# Chemistry of a binder interface on a PDDEXK nuclease domain

## The site and the starting design

The target is the YhcG PDDEXK nuclease domain-containing protein from Bacteria; PDDEXK domains are typically found in enzymes that cut nucleic acids. The site poses a mixed chemical problem. Its strands present a greasy surface, with Phe5, Val14, Val16, Val51, Leu53 and Leu55, while Arg8, Arg9 and Arg104 bring positive charge nearby. One strand also offers its backbone for pairing. A binder must therefore bury nonpolar side chains, answer the arginines and align a strand of its own, all at once.

Target sequence: MDLLFFHRRLRCLVIVELKLGDFSYADAGQMHLYLNYARENWMYANENPPVGLILCNRKDEAIAHYALEGLPNKVMAAEYQMVLPDEKLLAAELERTRRTLEQRKLSGDDPNSINEHDPV

The starting design is a 63-residue minibinder. Its first helix lies over the greasy surface, its second and third helices supply acids near the arginines, and its C-terminal strand pairs with target residues Leu4 and Phe6.

Starting design: SSEEILVQIMMPIQKALISFYPEDDPDRKEAEAEYEAAKKASENKSDEEALEALQNDIEIVAN

Backbone model:
Amino acid sequence: MDLLFFHRRLRCLVIVELKLGDFSYADAGQMHLYLNYARENWMYANENPPVGLILCNRKDEAIAHYALEGLPNKVMAAEYQMVLPDEKLLAAELERTRRTLEQRKLSGDDPNSINEHDPV
Amino acid sequence: SSEEILVQIMMPIQKALISFYPEDDPDRKEAEAEYEAAKKASENKSDEEALEALQNDIEIVAN
Repeated sequence: MDLLFFHRRLRCLVIVELKLGDFSYADAGQMHLYLNYARENWMYANENPPVGLILCNRKDEAIAHYALEGLPNKVMAAEYQMVLPDEKLLAAELERTRRTLEQRKLSGDDPNSINEHDPV
Repeated sequence: SSEEILVQIMMPIQKALISFYPEDDPDRKEAEAEYEAAKKASENKSDEEALEALQNDIEIVAN
């Protein structure tokens, strides 16, 4: 499992897998395992079920259709045209950018701010 | 460029999430507005604005 997001407006966890190369049937199976785990262990009662996105360099549309159709979880595969960087570098950059945005929007009533003891 | 790469990852995320909800869902409609703002900003080569719009809705979860 490479990246974990939370969508604030749609209130769901989002699992993103960065796959170098072609989308495969194994990628779909692995994502369903992650989503089932997240639903049982990380989802709160007021949240929607988690969703999965597999980002890959190339997606054969027939393979993606058969691998994802009929599965009980919401999973999508999408193509990337660029070389994907390391997921730790992406996570660090996303967190730094998030902090910059939060500093611009900070106003005083949030009761439980996250401790920021792991900066980029 | 870091912002360009982040936008190219987060735009598909936002689009994919939106597609799982009914078109008349008010939360979906607001997420669509953020997606369109990010798309327009990216088309104008303002990756910083695009990323800000996407991060209004989508938050990375720290490990």

The structures and binding effects described here are all calculated, not measured, and whether any design really binds is unknown.

## The first helix and the C-terminal strand

The first design carries p.Ala16Lys/p.Arg28Phe. Binder Ala16, in the first helix, rests against target Met76; binder Arg28, in the second, only grazes target Leu10. The thing to know about this pair is that it is predicted to weaken the interaction with the target, so the starting design remains the current lead. Lys16 still lies against Met76, Phe28 finds no lasting partner, and binder Leu17 loses target Val14. A charged side chain probably suits greasy Met76 poorly, though the two edits are not separated.

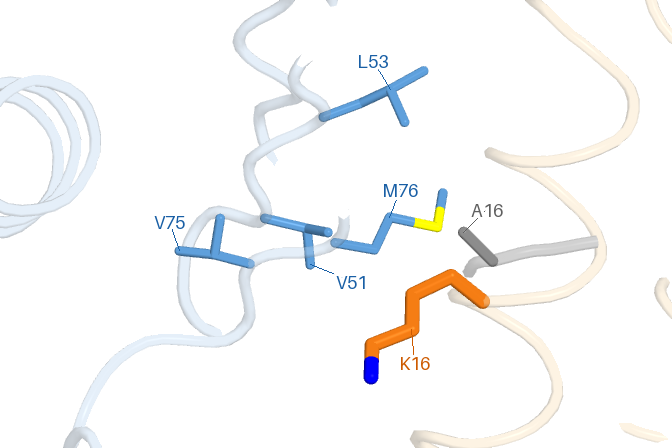
The p.Ala16Lys edit beside target Val51, Leu53, Val75 and Met76, with the old side chain in gray, the new one in orange and the target's residues in blue. Each close-up shows one of several predicted models, with close polar atoms joined by dashes; only those that persist from model to model count as bonds in the text.

The next design carries p.Ile60Phe/p.Ala62Gly in the strand. Binder Ile60 touches target Phe5, Ala91, Leu94 and Glu95, while binder Ala62 has no lasting contact. Following these edits, this binder is predicted to bind the target more strongly, and it becomes the current lead. Phe60 gives up Ala91 but reaches Leu3, and Gly62 adds a backbone hydrogen bond with Leu4. An aromatic ring plausibly suits this nonpolar patch, but the gain belongs to the pair.

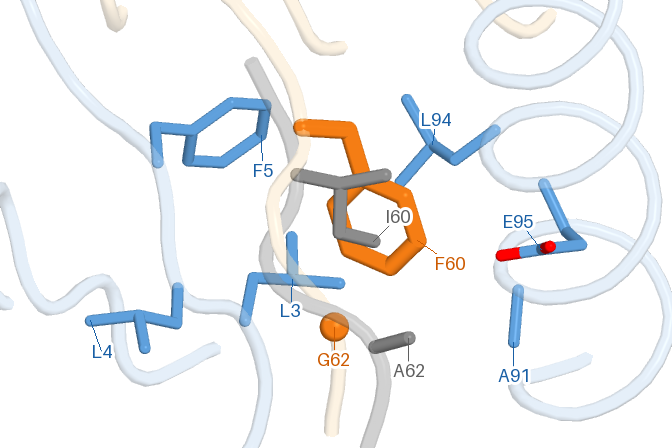
The p.Ile60Phe/p.Ala62Gly edits with target Leu3, Leu4, Phe5, Ala91, Leu94 and Glu95.

In the same strand, p.Ile58Leu alters a residue that leans on target Phe5. Computed against the current lead, the edit is flat for binding, and the lead stands. Leu58 keeps Phe5 and adds target His7. The two side chains are equally greasy and alike in size, which may be why little changes.

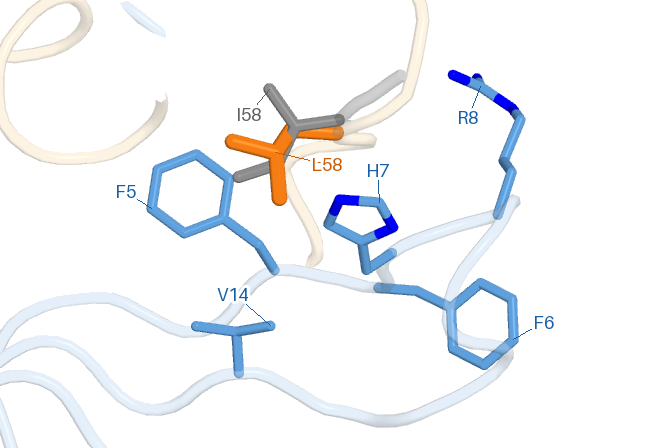
The p.Ile58Leu edit with target Phe5, Phe6, His7, Arg8 and Val14.

## From the helix core to the arginine edge

The next design combines p.Ala16Trp/p.Tyr21Trp/p.Ala31Asp/p.Gly62Met. In the lead, binder Ala16 touches target Leu53, Tyr21 touches Leu10, Ala31 skims Arg9, and Gly62 shares a backbone hydrogen bond with Leu4. The thing to know about this combination is that it is predicted to weaken the interaction with the target severely; the lead is unchanged. The model settles on no reliable placement, so new contacts cannot be described. Bulk at positions 16 and 62 may be to blame, but nothing here isolates it.

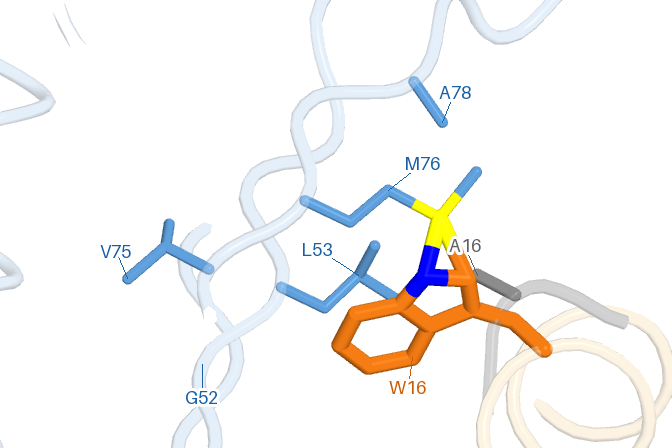
The p.Ala16Trp edit with target Gly52, Leu53, Val75, Met76 and Ala78.

The edit p.Glu30Lys reverses a charge in the second helix, where binder Glu30 forms a salt bridge with target Arg9. Following it, this binder is predicted to bind about as strongly as before, and the lead stays. Lys30 still lies along Arg9 but without the salt bridge. Binder Glu34 and Asp57 also pair with Arg9, which may cover the loss.

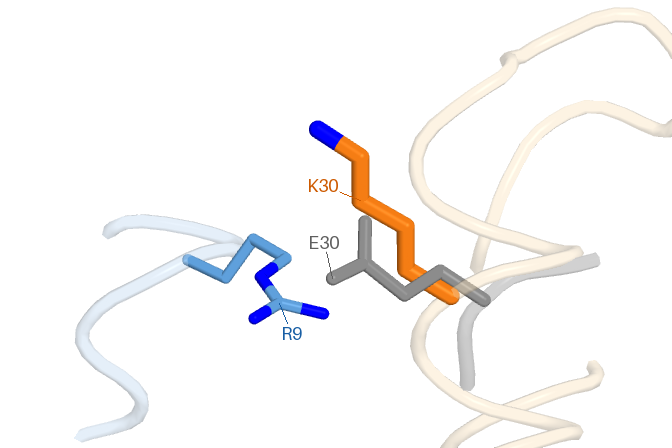
The p.Glu30Lys edit beside target Arg9.

Next comes p.Gln8Glu/p.Ile58Leu/p.Val61Ile/p.Asn63Gln. Binder Gln8 touches target Met82, Ile58 touches Phe5, Val61 covers Leu4, Phe5 and Phe6 while pairing with Leu4 through its backbone, and Asn63 brushes Met1 and Asp2. Computed against the lead, this set comes out flat for binding and is not carried forward. Glu8 keeps Met82 and its backbone hydrogen-bonds to Tyr80; Leu58 adds His7; Ile61 keeps every contact; Gln63 moves to Ala91. The strand edits swap like for like, which fits the small effect.

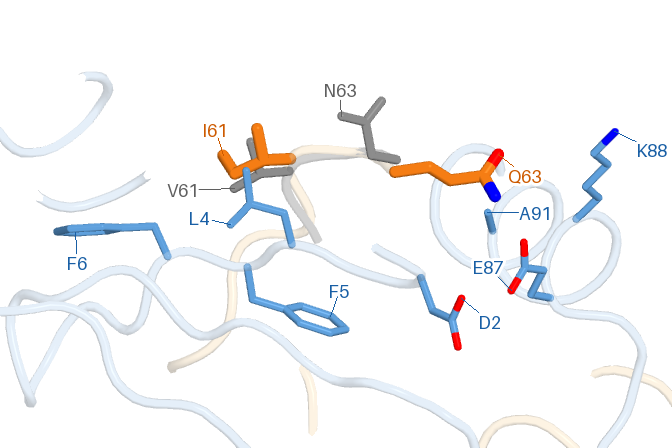
The p.Val61Ile/p.Asn63Gln edits with target Asp2, Leu4, Phe5, Phe6, Glu87, Lys88 and Ala91.

The design with p.Ala16Trp/p.Glu34Asp/p.Asp57Glu/p.Phe60Lys touches both the greasy surface and the arginine edge. Binder Ala16 meets target Leu53; Glu34 and Asp57 form salt bridges with Arg9, Asp57 also pairing with Arg8 through its backbone; Phe60 covers Leu3, Phe5, Leu94 and Glu95. The thing to know about this set is that it is predicted to weaken the interaction with the target by a large margin, and the lead holds. Again no trustworthy placement emerges. Putting a charged lysine where Phe60 sat among nonpolar residues is one plausible cause among several.

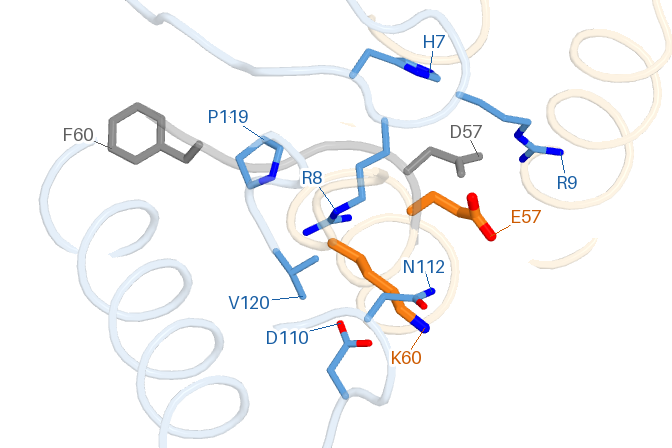
The p.Phe60Lys/p.Asp57Glu edits, laid onto the earlier design's pose, with target His7, Arg8, Arg9, Asp110, Asn112, Pro119 and Val120.

In p.Gln55Ser/p.Ile58Leu, binder Gln55, in the third helix, hydrogen-bonds to target Arg8 through its backbone, and Ile58 touches Phe5. Following these edits, this binder is predicted to bind about as strongly as before, leaving the lead in place. Ser55 only skims target Thr97 and Leu101, while Leu58 again adds His7. Binder Glu52 gains a salt bridge with target Arg104, which may offset what Gln55 gave up.

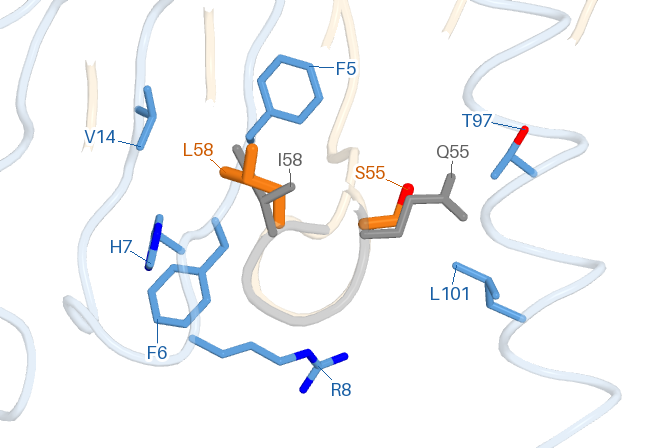
The p.Ile58Leu/p.Gln55Ser edits with target Phe5, Phe6, His7, Arg8, Val14, Thr97 and Leu101.

The next design is p.Phe20Met/p.Glu30Asp/p.Glu34Tyr/p.Glu59Leu. Binder Phe20 covers target Val51, Lys74, Val75 and Met76; Glu30 and Glu34 form salt bridges with Arg9; Glu59 forms one with Arg8 and pairs with Phe6 through its backbone. Computed against the lead, the set is flat for binding, and the lead remains. Met20 loses Val75 but gains a backbone hydrogen bond to Lys74. Asp30 and Tyr34 touch Arg9 without salt bridges, and Leu59 keeps the pairing with Phe6. Met20 is still nonpolar, so it may remain an adequate cover.

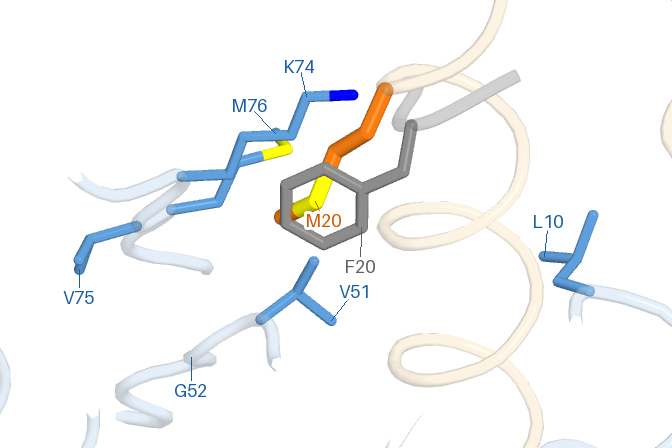
The p.Phe20Met edit with target Leu10, Val51, Gly52, Lys74, Val75 and Met76.

The design p.Asp57Glu/p.Glu59Val changes two acids again. Binder Asp57 touches target His7 and Arg9, with a salt bridge to Arg9 and a backbone pairing with Arg8; Glu59 has its salt bridge with Arg8 and its backbone pairing with Phe6. The thing to know about these edits is that they are predicted to leave the interaction with the target about where it was, and the lead does not change. Glu57 retains the salt bridge and the pairing, and Val59 keeps its backbone bond but not its charge. Keeping an acid at 57 probably helps.

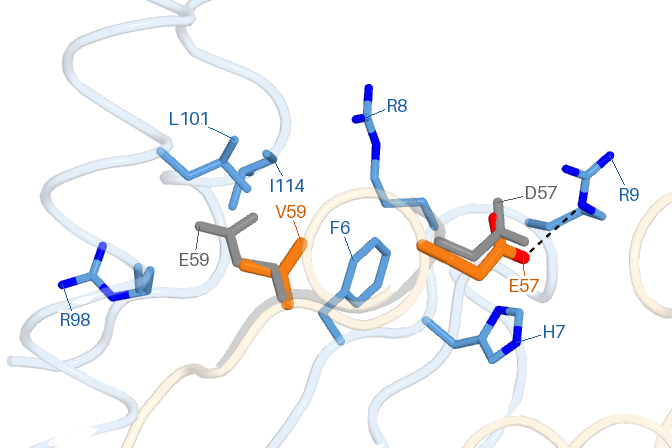
The p.Glu59Val/p.Asp57Glu edits with target Phe6, His7, Arg8, Arg9, Arg98, Leu101 and Ile114.

## The greasy face of the first helix

A single edit, p.Met10Tyr, replaces a first-helix residue that touches target Phe5. Following it, this binder is predicted to bind the target more strongly and becomes the current lead. Tyr10 holds Phe5 and adds Leu94, while binder Ile9 gains Phe5 and Leu18. An aromatic side chain against Phe5 is a sensible match, and here the gain belongs to one edit.

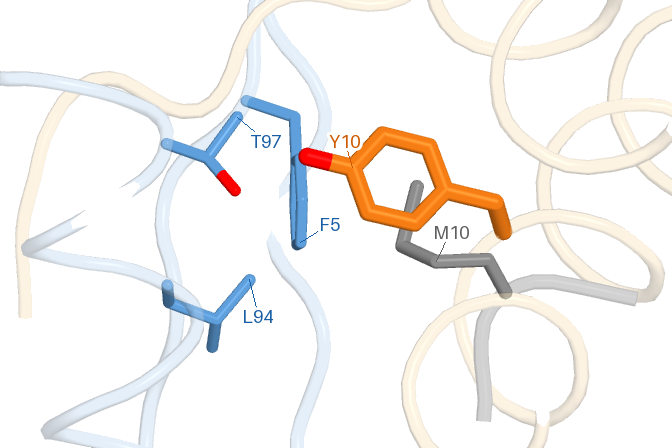
The p.Met10Tyr edit with target Phe5, Leu94 and Thr97.

Next is p.Ile5Met/p.Gln8Phe/p.Pro12Asn/p.Asn56Glu. Binder Ile5 touches target Pro85, Gln8 touches Met82, Pro12 touches Leu55, and Asn56 hydrogen-bonds to Arg8 through its backbone. Computed against the lead, the set is positive for binding and is carried forward as the new lead. Met5 now meets Tyr80 and Met82, and Phe8 spreads over Leu55, Tyr80, Gln81 and Met82. Asn12 and Glu56 make only slight contact. Replacing polar Gln8 with a large nonpolar ring plausibly helps, but the four edits share the credit.

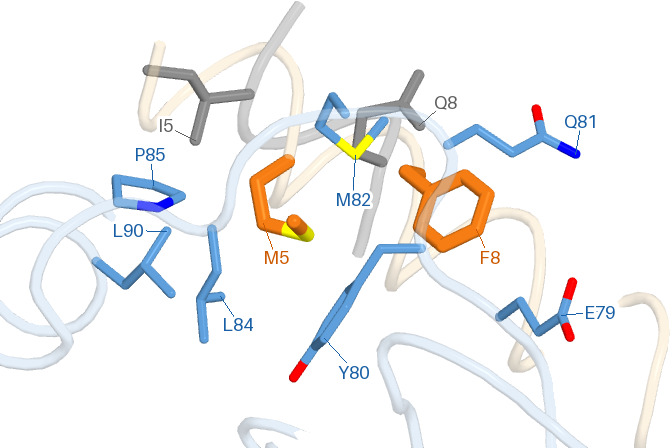
The p.Gln8Phe/p.Ile5Met edits with target Glu79, Tyr80, Gln81, Met82, Leu84, Pro85 and Leu90.

## The third helix, the strand and the helix core

The edit p.Gln55Ser now appears alone, at a binder residue with no lasting target contact in this lead. The thing to know about it is that it is predicted to weaken the interaction with the target, so the lead stays. Ser55 actually gains a hydrogen bond to target Arg104, so the contacts do not explain the loss.

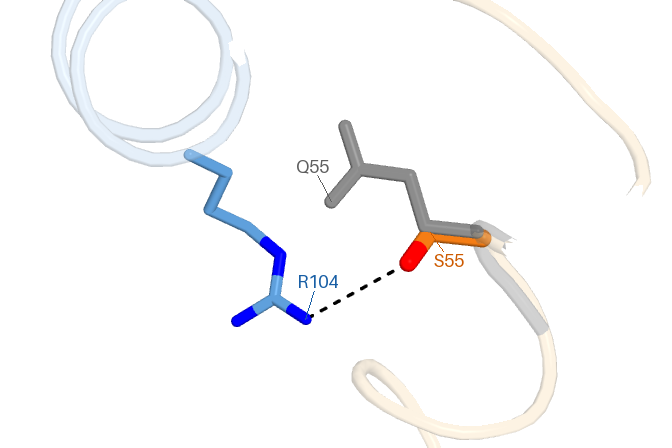
The p.Gln55Ser edit beside target Arg104, with the old binder laid onto the new pose.

The edit p.Ile58Leu also returns alone. Binder Ile58 now touches target Phe5 and His7. Following the edit, this binder is predicted to bind the target far more weakly, and the lead is kept. Leu58 touches the same two residues, but the whole binder moves: Met5 leaves Tyr80 and Met82 for Glu93. Losing those nonpolar contacts may contribute; the contacts at position 58 itself explain nothing.

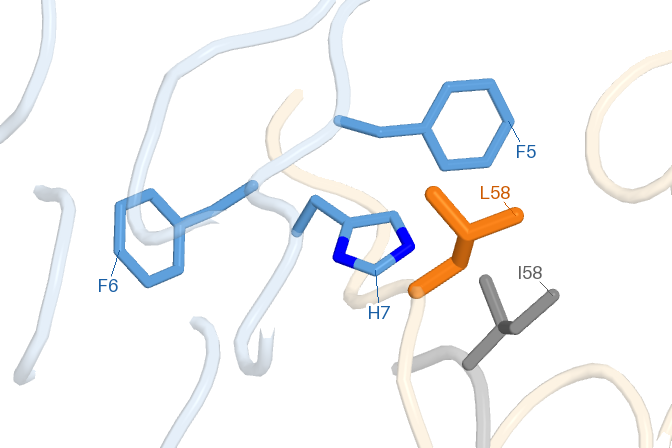
The p.Ile58Leu edit with target Phe5, Phe6 and His7, with the old binder laid onto the new pose.

In p.Ala16Trp/p.Asn63Lys, binder Ala16 touches target Met76 and Asn63 lightly brushes Met1, Asp2 and Leu3. Computed against the lead, the pair is strongly negative for binding and is set aside. Yet Trp16 covers Val51, Lys74, Val75 and Met76, and Lys63 forms a salt bridge with Glu87. Elsewhere, binder Phe8 loses Gln81, Phe20 loses Met76, and Asp27 loses its hydrogen bond to Asn48. Tryptophan's bulk may displace these neighbors, despite its own contacts.

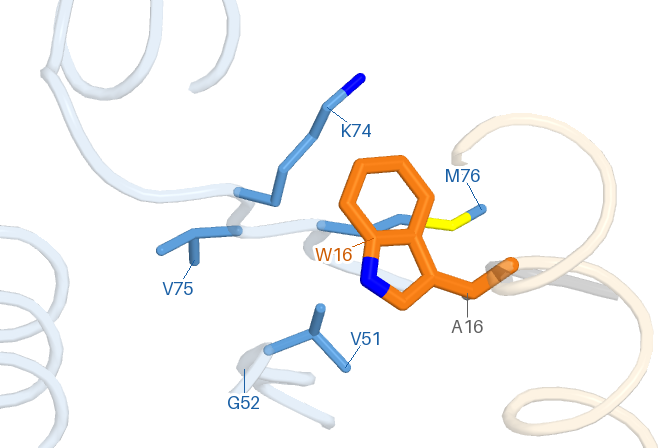
The p.Ala16Trp edit with target Val51, Gly52, Lys74, Val75 and Met76.

The design p.Tyr10Pro/p.Asp27Ser/p.Glu30Arg/p.Glu56Val starts from Tyr10 on target Phe5, Asp27 on Leu10 with a hydrogen bond to Asn48, Glu30 against Arg9 and Leu10, and Glu56 just grazing Arg8. The thing to know about this set is that it is predicted to weaken the interaction with the target drastically; the lead survives. Pro10 and Ser27 hold nothing, Arg30 sits near Arg9, and Val56 makes only slight contact. Proline disfavors a helix and like charges repel, so either edit could contribute.

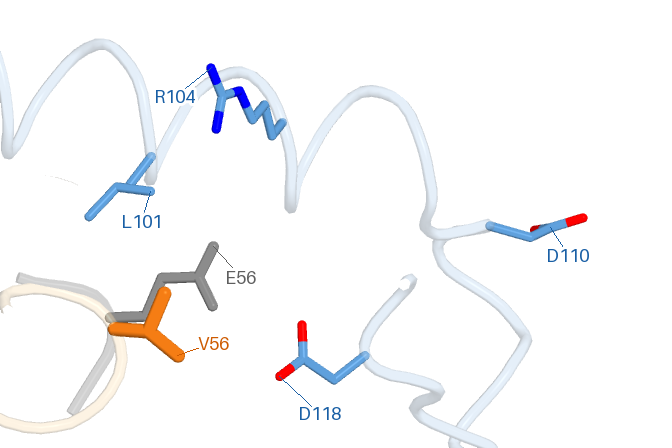
The p.Glu56Val edit with target Leu101, Arg104, Asp110 and Asp118.

Finally, p.Phe8Leu/p.Glu34Asp/p.Glu52Pro/p.Glu59Gln. Binder Phe8 spans target Leu55, Tyr80, Gln81 and Met82; Glu34 touches His7 and forms a salt bridge with Arg9; Glu52 lies loosely near Arg104; Glu59 pairs with Phe6 through its backbone. Following these edits, this binder is predicted to bind the target more weakly, and the lead is final. Leu8 keeps only Tyr80, Asp34 keeps the salt bridge but loses His7, Pro52 touches nothing, and Gln59 retains its pairing. The smaller Leu8 covers less surface, a likely but unisolated factor.

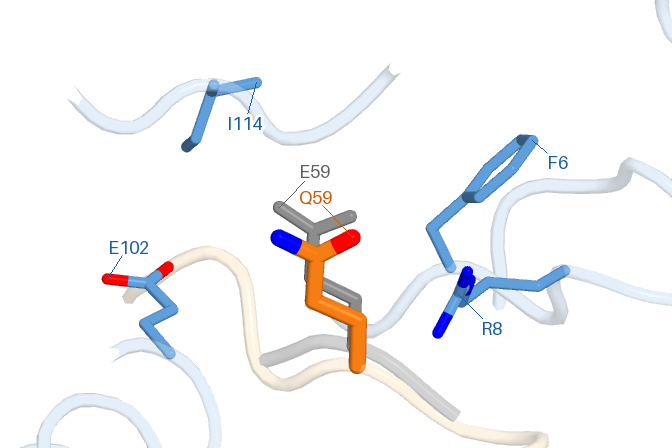
The p.Glu59Gln edit with target Phe6, Arg8, Glu102 and Ile114.

The best design overall therefore combines p.Ile5Met/p.Gln8Phe/p.Met10Tyr/p.Pro12Asn/p.Asn56Glu/p.Ile60Phe/p.Ala62Gly, and it is predicted to bind far more strongly than the starting design.

Final design: SSEEMLVFIYMNIQKALISFYPEDDPDRKEAEAEYEAAKKASENKSDEEALEALQEDIEFVGN

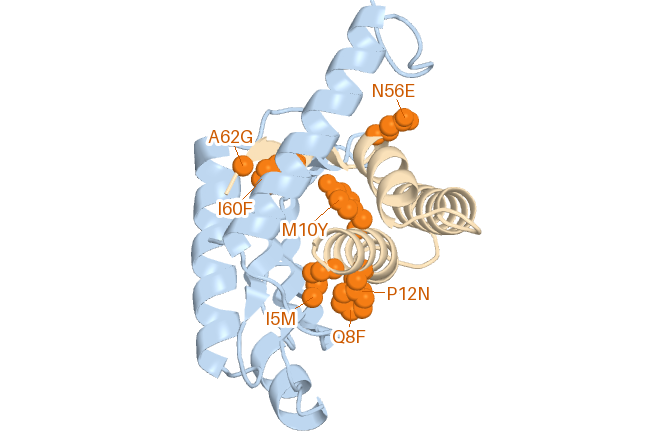
The whole final complex, with the target in pale blue, the binder in pale orange and the side chains that differ from the start as orange spheres.

## What this target wants from a binder

The predictions favor a broad nonpolar face on the first helix. Tyrosine at binder position 10, against target Phe5, has the clearest support because it was tested alone. Phenylalanine at 8 and methionine at 5, near target Tyr80 and Met82, are favored as part of a group. Position 16 seems to want small alanine: lysine and tryptophan there appear only in weaker designs, though always with other edits.

In the C-terminal strand, the predictions favor phenylalanine at 60 with glycine at 62, beside target Leu3, Leu4 and Phe5. Isoleucine at 58 is the safer choice, since leucine is neutral in earlier leads but costly in the last. Position 59 tolerates leucine or valine in neutral designs, so its backbone pairing with target Phe6 seems to matter more than its charge.

Near target Arg9, acids at binder positions 30, 34 and 57 appear to share the work: single salt bridges can go at little predicted cost. Glutamine at 55 is best left alone in the final design, for reasons the contacts do not reveal. The predictions also advise against lysine in the greasy patch at 60, and against proline within the helices at 10 or 52, though those warnings come from combined edits.